# Shaping a minibinder against an actinomycete DUF4919 protein

An arginine stands out at this site on the target, a DUF4919 domain-containing protein from Actinomycetes. It offers a charged tip for pairing and a long stem for packing, and the starting 63-residue minibinder uses both. All structures here are modeled, and every effect on binding is a prediction drawn from them.

Target sequence, possibly one domain of the protein: MSFDQSMETYALDPTPEHLEVLQRDIMALPDYDPLVQIAAVTTPLQQAGDHQGIVDALTSRMPGLFLAPGAHARLFRAYTELGDQAAADRERKFALLSMDAIRSSGTGEEEHPFRVLRVEDQYEVLAALGQHPSSQRTLSDERGDFDVHTVGEDREVWFELLWRERDRED

Starting binder sequence: MSEEAKEFLDEQVKETKEYRKNAKPKNKWDKRALAFFTIENAVKFVARKFGVDEEEVEDYLDQ

Predicted complex (target, then binder):
Amino acid sequence: MSFDQSMETYALDPTPEHLEVLQRDIMALPDYDPLVQIAAVTTPLQQAGDHQGIVDALTSRMPGLFLAPGAHARLFRAYTELGDQAAADRERKFALLSMDAIRSSGTGEEEHPFRVLRVEDQYEVLAALGQHPSSQRTLSDERGDFDVHTVGEDREVWFELLWRERDRED
Amino acid sequence: MSEEAKEFLDEQVKETKEYRKNAKPKNKWDKRALAFFTIENAVKFVARKFGVDEEEVEDYLDQ
């Protein structure tokens, strides 16, 4: 199924099965990068007030950044500063969809980890939950591949790293 | 269609029309997003969400 078809299917009927197809289509895109550092790319541009530069940097990496809540949120703010309210409203909706896709995928508990497309997306989720990670570890076993963050007094938040499953199947 | 479905559809169509009227696509991503936000997709979304035929939704919009 093409990215456009799976994007439409998920938006019209947001089921776990449709999300999984969309996520696999995203991971198959040539511009998808699970290790992308959106904050590092955009922070200097933001400090310089270069809102068009932020739009250019992020849109040149699309659709590979689709469902990255941090990317869509930054596009929303940059388009707003540029006065392109149509694009800004679009990206705000995509930011909400992106966060909901991750937060609905699990609870963050070991038995029900959040499922993520990118390393950086984990920190967007932790921030949205008001969690402040003190340490993390990577775990691989028969269940899959995970990053586990220690947050506060021995509490943990678990993330499944979806691109590692794709790598094993191939 | 229920009153809830009609209100939801009217809002979705209004938002879609406003987006399409004001959109000025300047890059590949803008163009791809414009192809997604259409009246046709709004009809499909409402039909799926409320369990009604797309034709029923379209008939309502033609009134």
């Amino acid at each position: 199924m093409s990215f456009d078809q799976s994007m439409e299917t998920y938006a019209l009927d947001p089921t776990p099965e449709h999300l999984e197809v969309l996520q696999r289509d995203i991971m198959a895109l040539p511009d998808y990068d699970p290790l992308v550092q959106i904050a590092a790319v955009t922070t200097p541009l933001q400090q310089a007030g270069d809102h068009q530069g932020i739009v250019d940097a992020l849109t040149s990496r699309m659709p590979g950044l689709f469902l990255a809540p941090g990317a869509h949120a930054r596009l929303f703010r940059a388009y707003t500063e540029l006065g392109d309210q149509a694009a800004a409203d679009r990206e705000r909706k995509f930011a909400l969809l992106s966060m909901d896709a991750i937060r609905s995928s699990g609870t963050g508990e070991e038995e029900h980890p959040f499922r993520v497309l990118r390393v950086e997306d984990q920190y967007e989720v932790l921030a949205a939950l008001g969690q402040h990670p003190s340490s993390q570890r990577t775990l691989s076993d028969e269940r899959g591949d995970f990053d586990v963050h220690t947050v506060g007094e021995d509490r943990e938040v678990w993330f499944e790293l979806l691109w590692r499953e794709r790598d094993r199947e191939d | 269609m229920s009153e809830e479905a009609k209100e939801f559809l009217d809002e979705q169509v209004k938002e879609t029309k406003e987006y399409r009227k004001n959109a000025k696509p300047k890059n590949k991503w803008d163009k791809r997003a414009l192809a997604f936000f259409t009246i046709e997709n709004a009809v499909k979304f409402v039909a799926r969400k409320f369990g009604v035929d797309e034709e029923e939704v379209e008939d309502y919009l033609d009134q």

The arginine is target R90. It forms a salt bridge with binder D30 and packs against binder Y19, A33 and F37. Nearby, binder W29 lies among target T59, M62, P63, F66 and F94, while binder E15 pairs with target K93. The binder's second and third helices also cover the target's N-terminal stretch, from D4 to D13. Each step makes one binder mutation in the best design so far and is compared with that design.

## 1. R48Y

R48Y is predicted to be damaging and is not kept. The arginine, on the binder's third helix, packs against target D13, whereas the tyrosine packs against P14. A ring suits a proline surface, but it may be a poor exchange for a polar, positive side chain beside an aspartate.

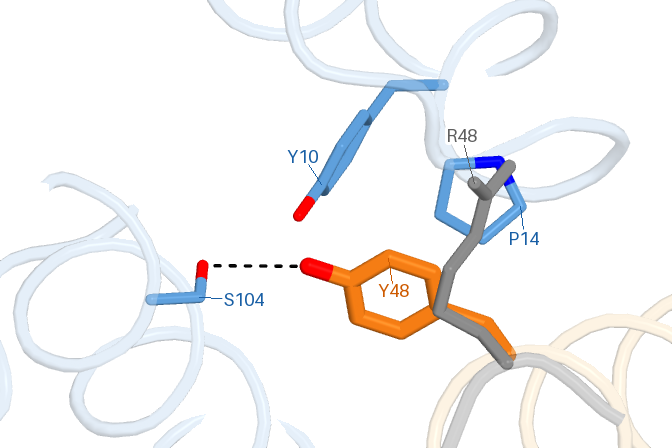
R48Y near target Y10, P14 and S104, with the old binder laid onto the new pose; in close-ups the old side chain is gray, the new one orange and target residues blue. The close-ups each come from a single predicted structure, whose polar contacts are dashed; only those that persist from model to model count as bonds in the text.

## 2. F36I

With F36I the design is less likely to bind, by the model, so phenylalanine stays. On the second helix, its ring covers target M7, E8 and A11; isoleucine reaches only M7 and A11. The binder shifts, and its first helix gains contacts with target R92, K93 and L96. However, binder N27 and W29 both leave target T59, and W29 loses its hydrogen bond to target E91. The broad ring probably helps set the whole binder's position.

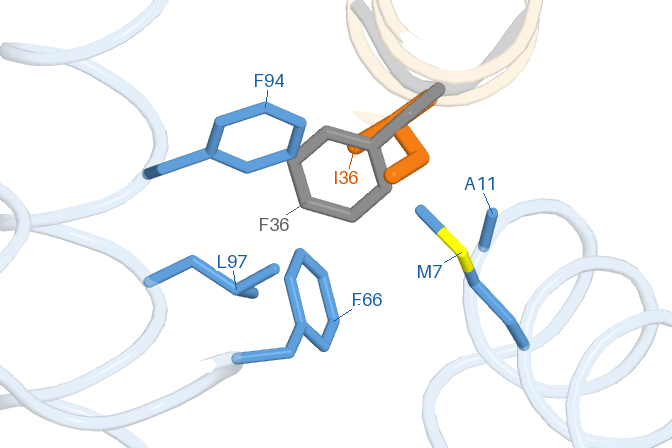
F36I near target M7, A11, F66, F94 and L97, with the old binder laid onto the new pose.

## 3. Y19I

Y19I is predicted to be tolerated, but brings no gain and is not adopted. The tyrosine, on the first helix, rests against target A86 and R90, while isoleucine only grazes A86. Binder K44 also loses contact with target L12. That so little changes in the outcome suggests the tyrosine's packing is dispensable.

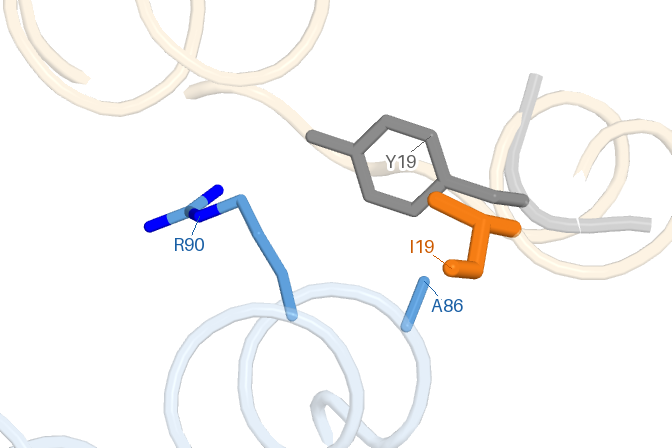
Y19I beside target A86 and R90.

## 4. K44Q

K44Q leaves the design about as likely to bind, by the model, and lysine is retained. Its stem packs on target L12 from the third helix, whereas glutamine finds no stable partner. Elsewhere, the binder gives up packing on target A11 and D13, and its F37 leaves target R90. It gains a hydrogen bond from N27 to target Y79 and packing from F36 to target D4, though its D30 nears the like-charged target D84. These changes may roughly cancel.

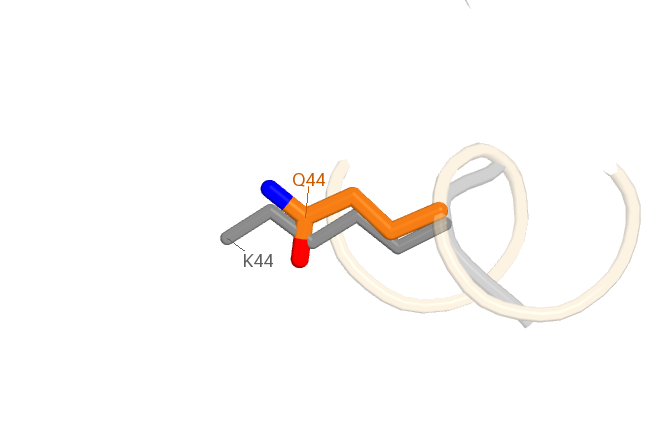
K44Q with the old binder laid onto the new pose and no target residue near enough to draw.

## 5. N27T

The model predicts N27T to be severely damaging, and it is discarded. The asparagine sits in the loop before the second helix and packs on target T59. With threonine, the binder has no reliable placement. Asparagine often shapes the turn into a helix, so the cause may be loop geometry, although the contacts cannot show this.

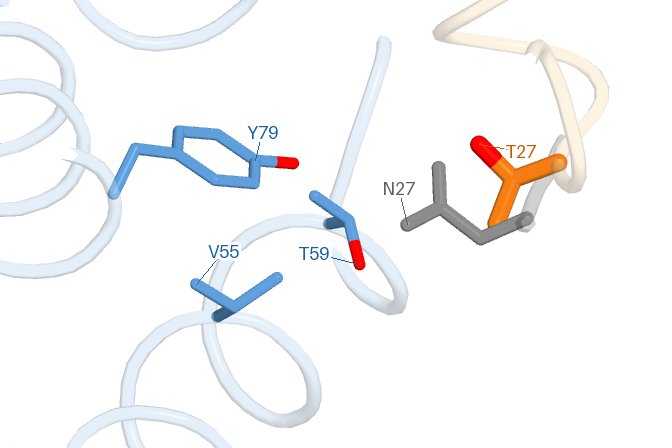
N27T near target V55, T59 and Y79.

## 6. F36T

F36T makes binding far less likely, by the model, and is dropped. A small, partly polar side chain replaces the ring that spans target M7, E8 and A11, and the complex can no longer be modeled with confidence. Threonine does worse than isoleucine, consistent with a need for both size and hydrophobic surface.

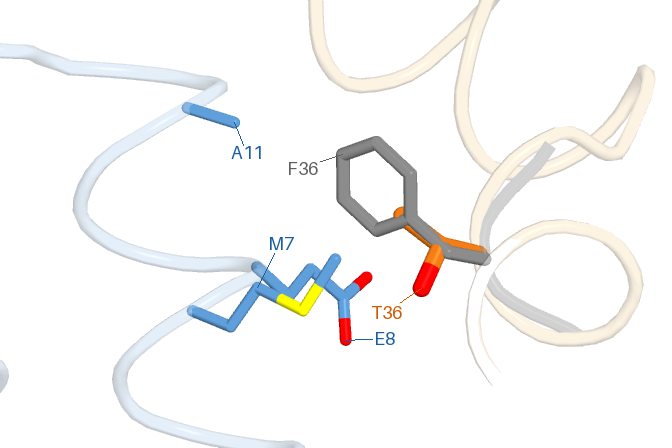
F36T near target M7, E8 and A11, with the variant laid onto the earlier design's pose.

## 7. R48M

R48M is predicted to be damaging, so arginine remains. Methionine gives up target D13 and only brushes Y10, P14, L97 and D100. The binder moves, gaining contacts with target A11, R92 and K93, but its N27 leaves target T59 and its F37 leaves target F94. As with tyrosine, a largely nonpolar side chain fails to hold the contact with the aspartate.

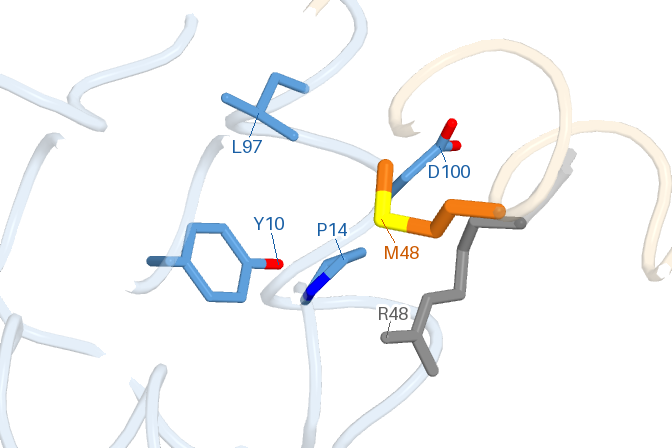
R48M near target Y10, P14, L97 and D100, with the old binder laid onto the new pose.

## 8. W29Q

Binding becomes far less likely with W29Q, by the model, and tryptophan stays. Near the start of the second helix, it packs against target T59, M62, P63, F66 and F94 and hydrogen bonds to E91. The glutamine variant has no dependable pose. Glutamine can donate a hydrogen bond, but it presumably cannot replace the large, flat ring in this mostly hydrophobic pocket.

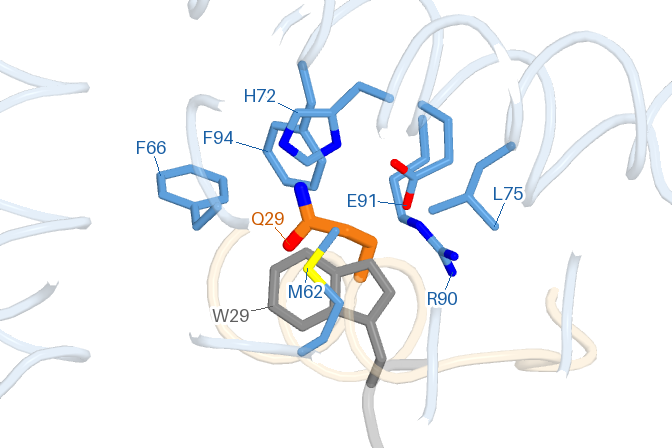
W29Q near target M62, F66, H72, E91 and F94, with the variant laid onto the earlier design's pose.

## 9. D30V

D30V is predicted to be highly damaging and is set aside. The aspartate, on the second helix, accepts a hydrogen bond from target Y79 and pairs with target R90. Valine can do neither, and the model finds no convincing arrangement of the complex. The likely cost is leaving both polar target groups without their partner.

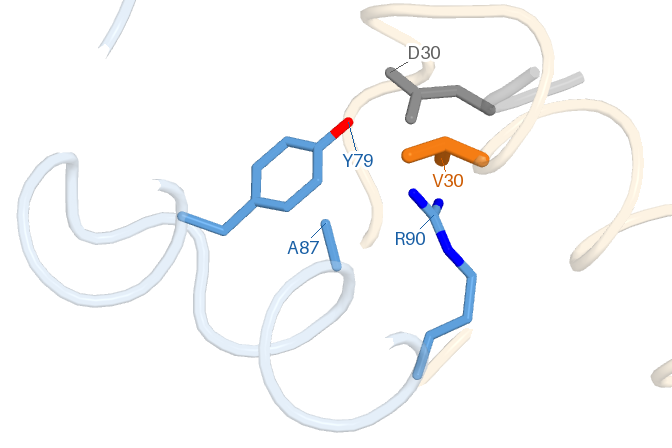
D30V near target Y79, A87 and R90, with the variant laid onto the earlier design's pose.

## 10. R32K

R32K is predicted to be strongly advantageous and becomes the best design so far. On the second helix, both side chains form a salt bridge with target D4, but the arginine packs on target P63 and the lysine on target F3. The slimmer lysine may fit better here while keeping the charge pair, though this modest change in contacts does not fully explain so large a gain.

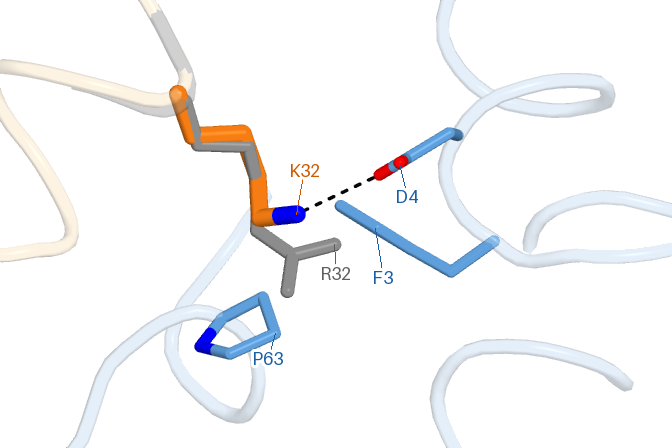
R32K beside target F3, D4 and P63.

## 11. F45Y

Adding F45Y makes the design more likely to bind, by the model, and it is carried forward with R32K. Both rings pack on target L12 from the third helix, and the added hydroxyl makes no new bond to the target. It may suit a partly exposed position, but the contacts do not account for the improvement.

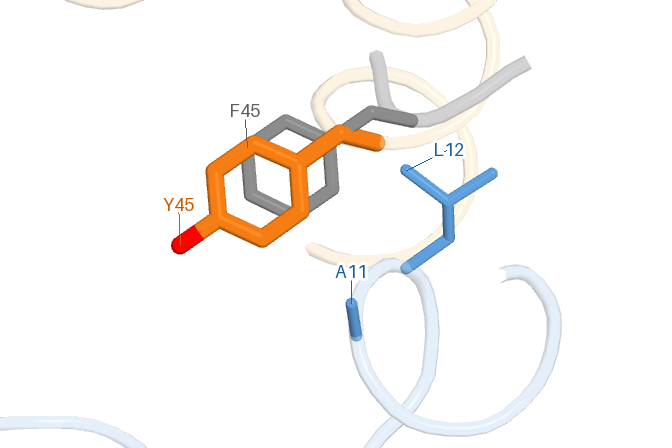
F45Y beside target A11 and L12.

## 12. W29I

W29I is predicted to be severely damaging and goes no further. Isoleucine is hydrophobic, yet it has neither the tryptophan's reach across the pocket from target T59 to F94 nor a donor for target E91. No trustworthy pose emerges. Taken with W29Q, this suggests that neither polarity nor hydrophobicity is enough in a smaller side chain.

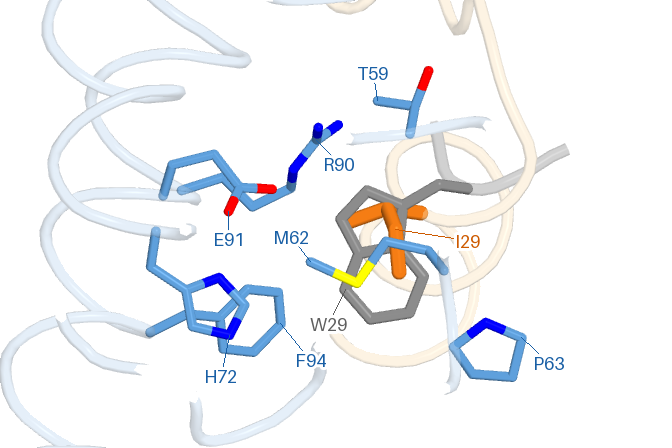
W29I near target T59, M62, P63, E91 and F94, with the variant laid onto the earlier design's pose.

## 13. R48N

The model predicts R48N to be advantageous, and it joins R32K and F45Y in the best design so far. Asparagine keeps the packing on target D13 and adds a hydrogen bond to the backbone of target L12. Positive charge therefore appears unnecessary. A short polar group that reaches the backbone seems to fit better than arginine, tyrosine or methionine, although the last two were tried in an earlier design.

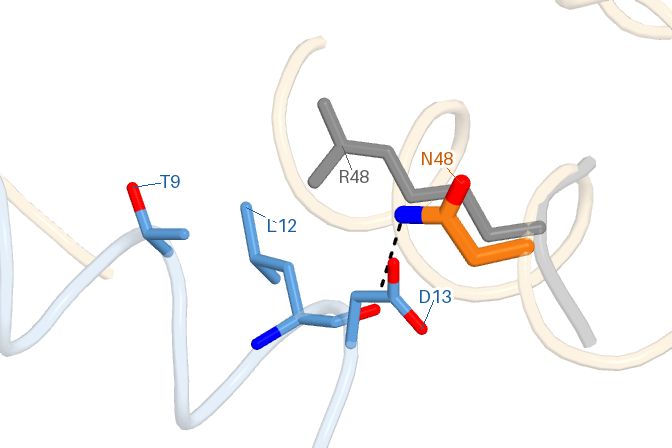
R48N beside target T9, L12 and D13.

## 14. N27Q

With N27Q the design is far less likely to bind, by the model, so asparagine is kept. Glutamine carries the same amide on a longer stem, yet the pose that brings this loop against target T59 gives way to an uncertain one. Since threonine also fares badly, the position probably depends on asparagine's particular length and shape.

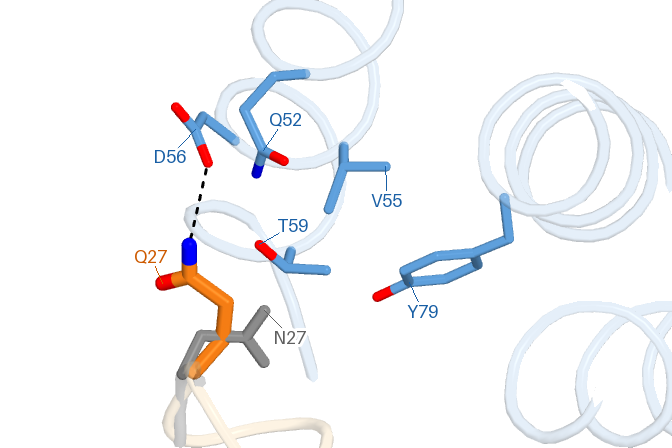
N27Q near target Q52, V55, D56, T59 and Y79.

## 15. K44R

K44R is predicted to be damaging and is left out. Arginine packs on target L12 as lysine does, but binder N41 loses the hydrogen bond and packing it has by now formed with target E8. The bulkier tip may disturb how the third helix sits. Because glutamine is tolerated in the starting design without a steady contact, crowding seems a likelier cause than any specific need for lysine.

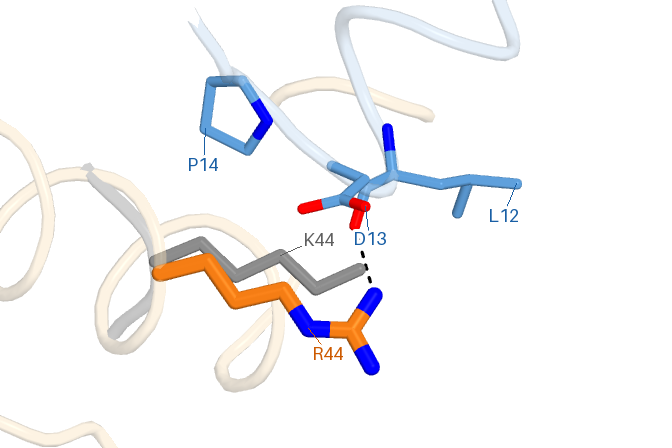
K44R near target L12, D13 and P14, with the old binder laid onto the new pose.

## 16. F36D

F36D leaves the design much less likely to bind, by the model, and is discarded. The ring now covers target L12 as well as M7, E8 and A11. Aspartate holds no lasting contact with the target, and the binder adopts a different pose. Beyond the lost packing, a negative charge is probably unwelcome on this largely nonpolar patch beside target E8.

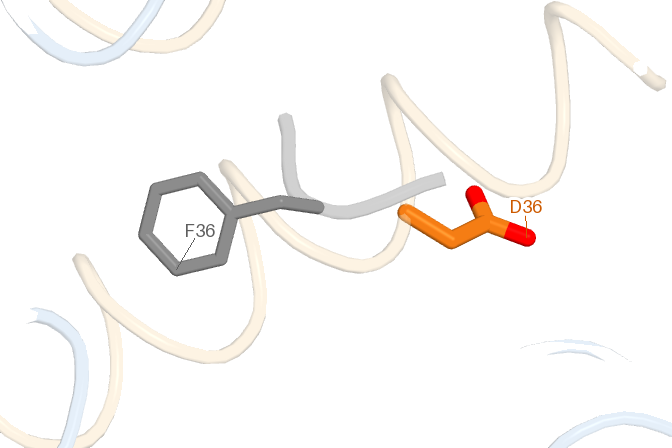
F36D with the old binder laid onto the new pose and no target residue near enough to draw.

## 17. D30E

D30E is predicted to be damaging, and aspartate stays. Glutamate keeps the hydrogen bond to target Y79 but loses the salt bridge with target R90. Binder N27 gains a hydrogen bond to target T59, while binder W29 comes off target P63 and binder N41 stops packing on target E8. The penalty is milder than with valine, suggesting that a carboxylate helps but needs aspartate's length to serve both partners.

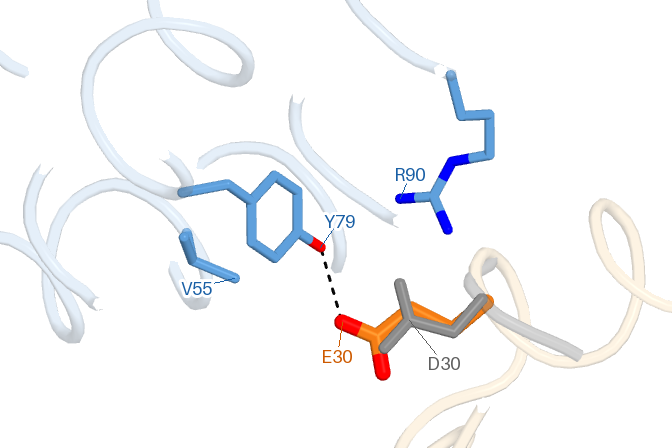
D30E near target V55, Y79 and R90.

## The resulting design

The best design overall carries R32K, F45Y and R48N. By the model, it is far more likely to bind than the starting design, and its interface is predicted with confidence.

Final binder sequence: MSEEAKEFLDEQVKETKEYRKNAKPKNKWDKKALAFFTIENAVKYVANKFGVDEEEVEDYLDQ

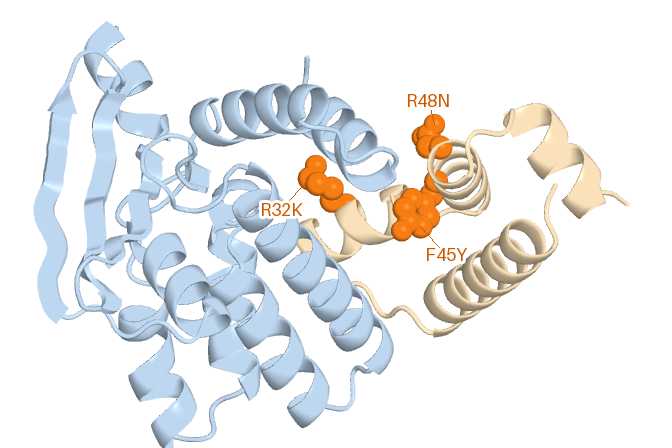
The final complex, with the target pale blue, the binder pale orange and side chains that differ from the start as orange spheres.

## What this target wants

The predictions favor an interface built around binder N27, W29, D30 and F36. Tryptophan at 29 fills the pocket formed by target T59, M62, P63, F66 and F94 and bonds to E91. Aspartate at 30 engages both target Y79 and R90. Phenylalanine at 36 covers target M7, E8, A11 and L12, and asparagine at 27 rests against target T59. Every replacement tried at these positions is predicted to be damaging, even one as mild as N27Q or D30E.

The predicted gains lie along the target's N-terminal stretch. There the model favors lysine at binder position 32 to pair with target D4, tyrosine at 45 against target L12, and asparagine at 48 to bond with that leucine's backbone. Binder positions 19 and 44 look more forgiving, tolerating isoleucine and glutamine respectively.

The predictions argue against shrinking the rings at 29 and 36, putting an acid at 36, or placing arginine at 44 or large, mostly nonpolar side chains at 48. They also disfavor shifts that win new contacts at the cost of those with target T59, E91 or F94.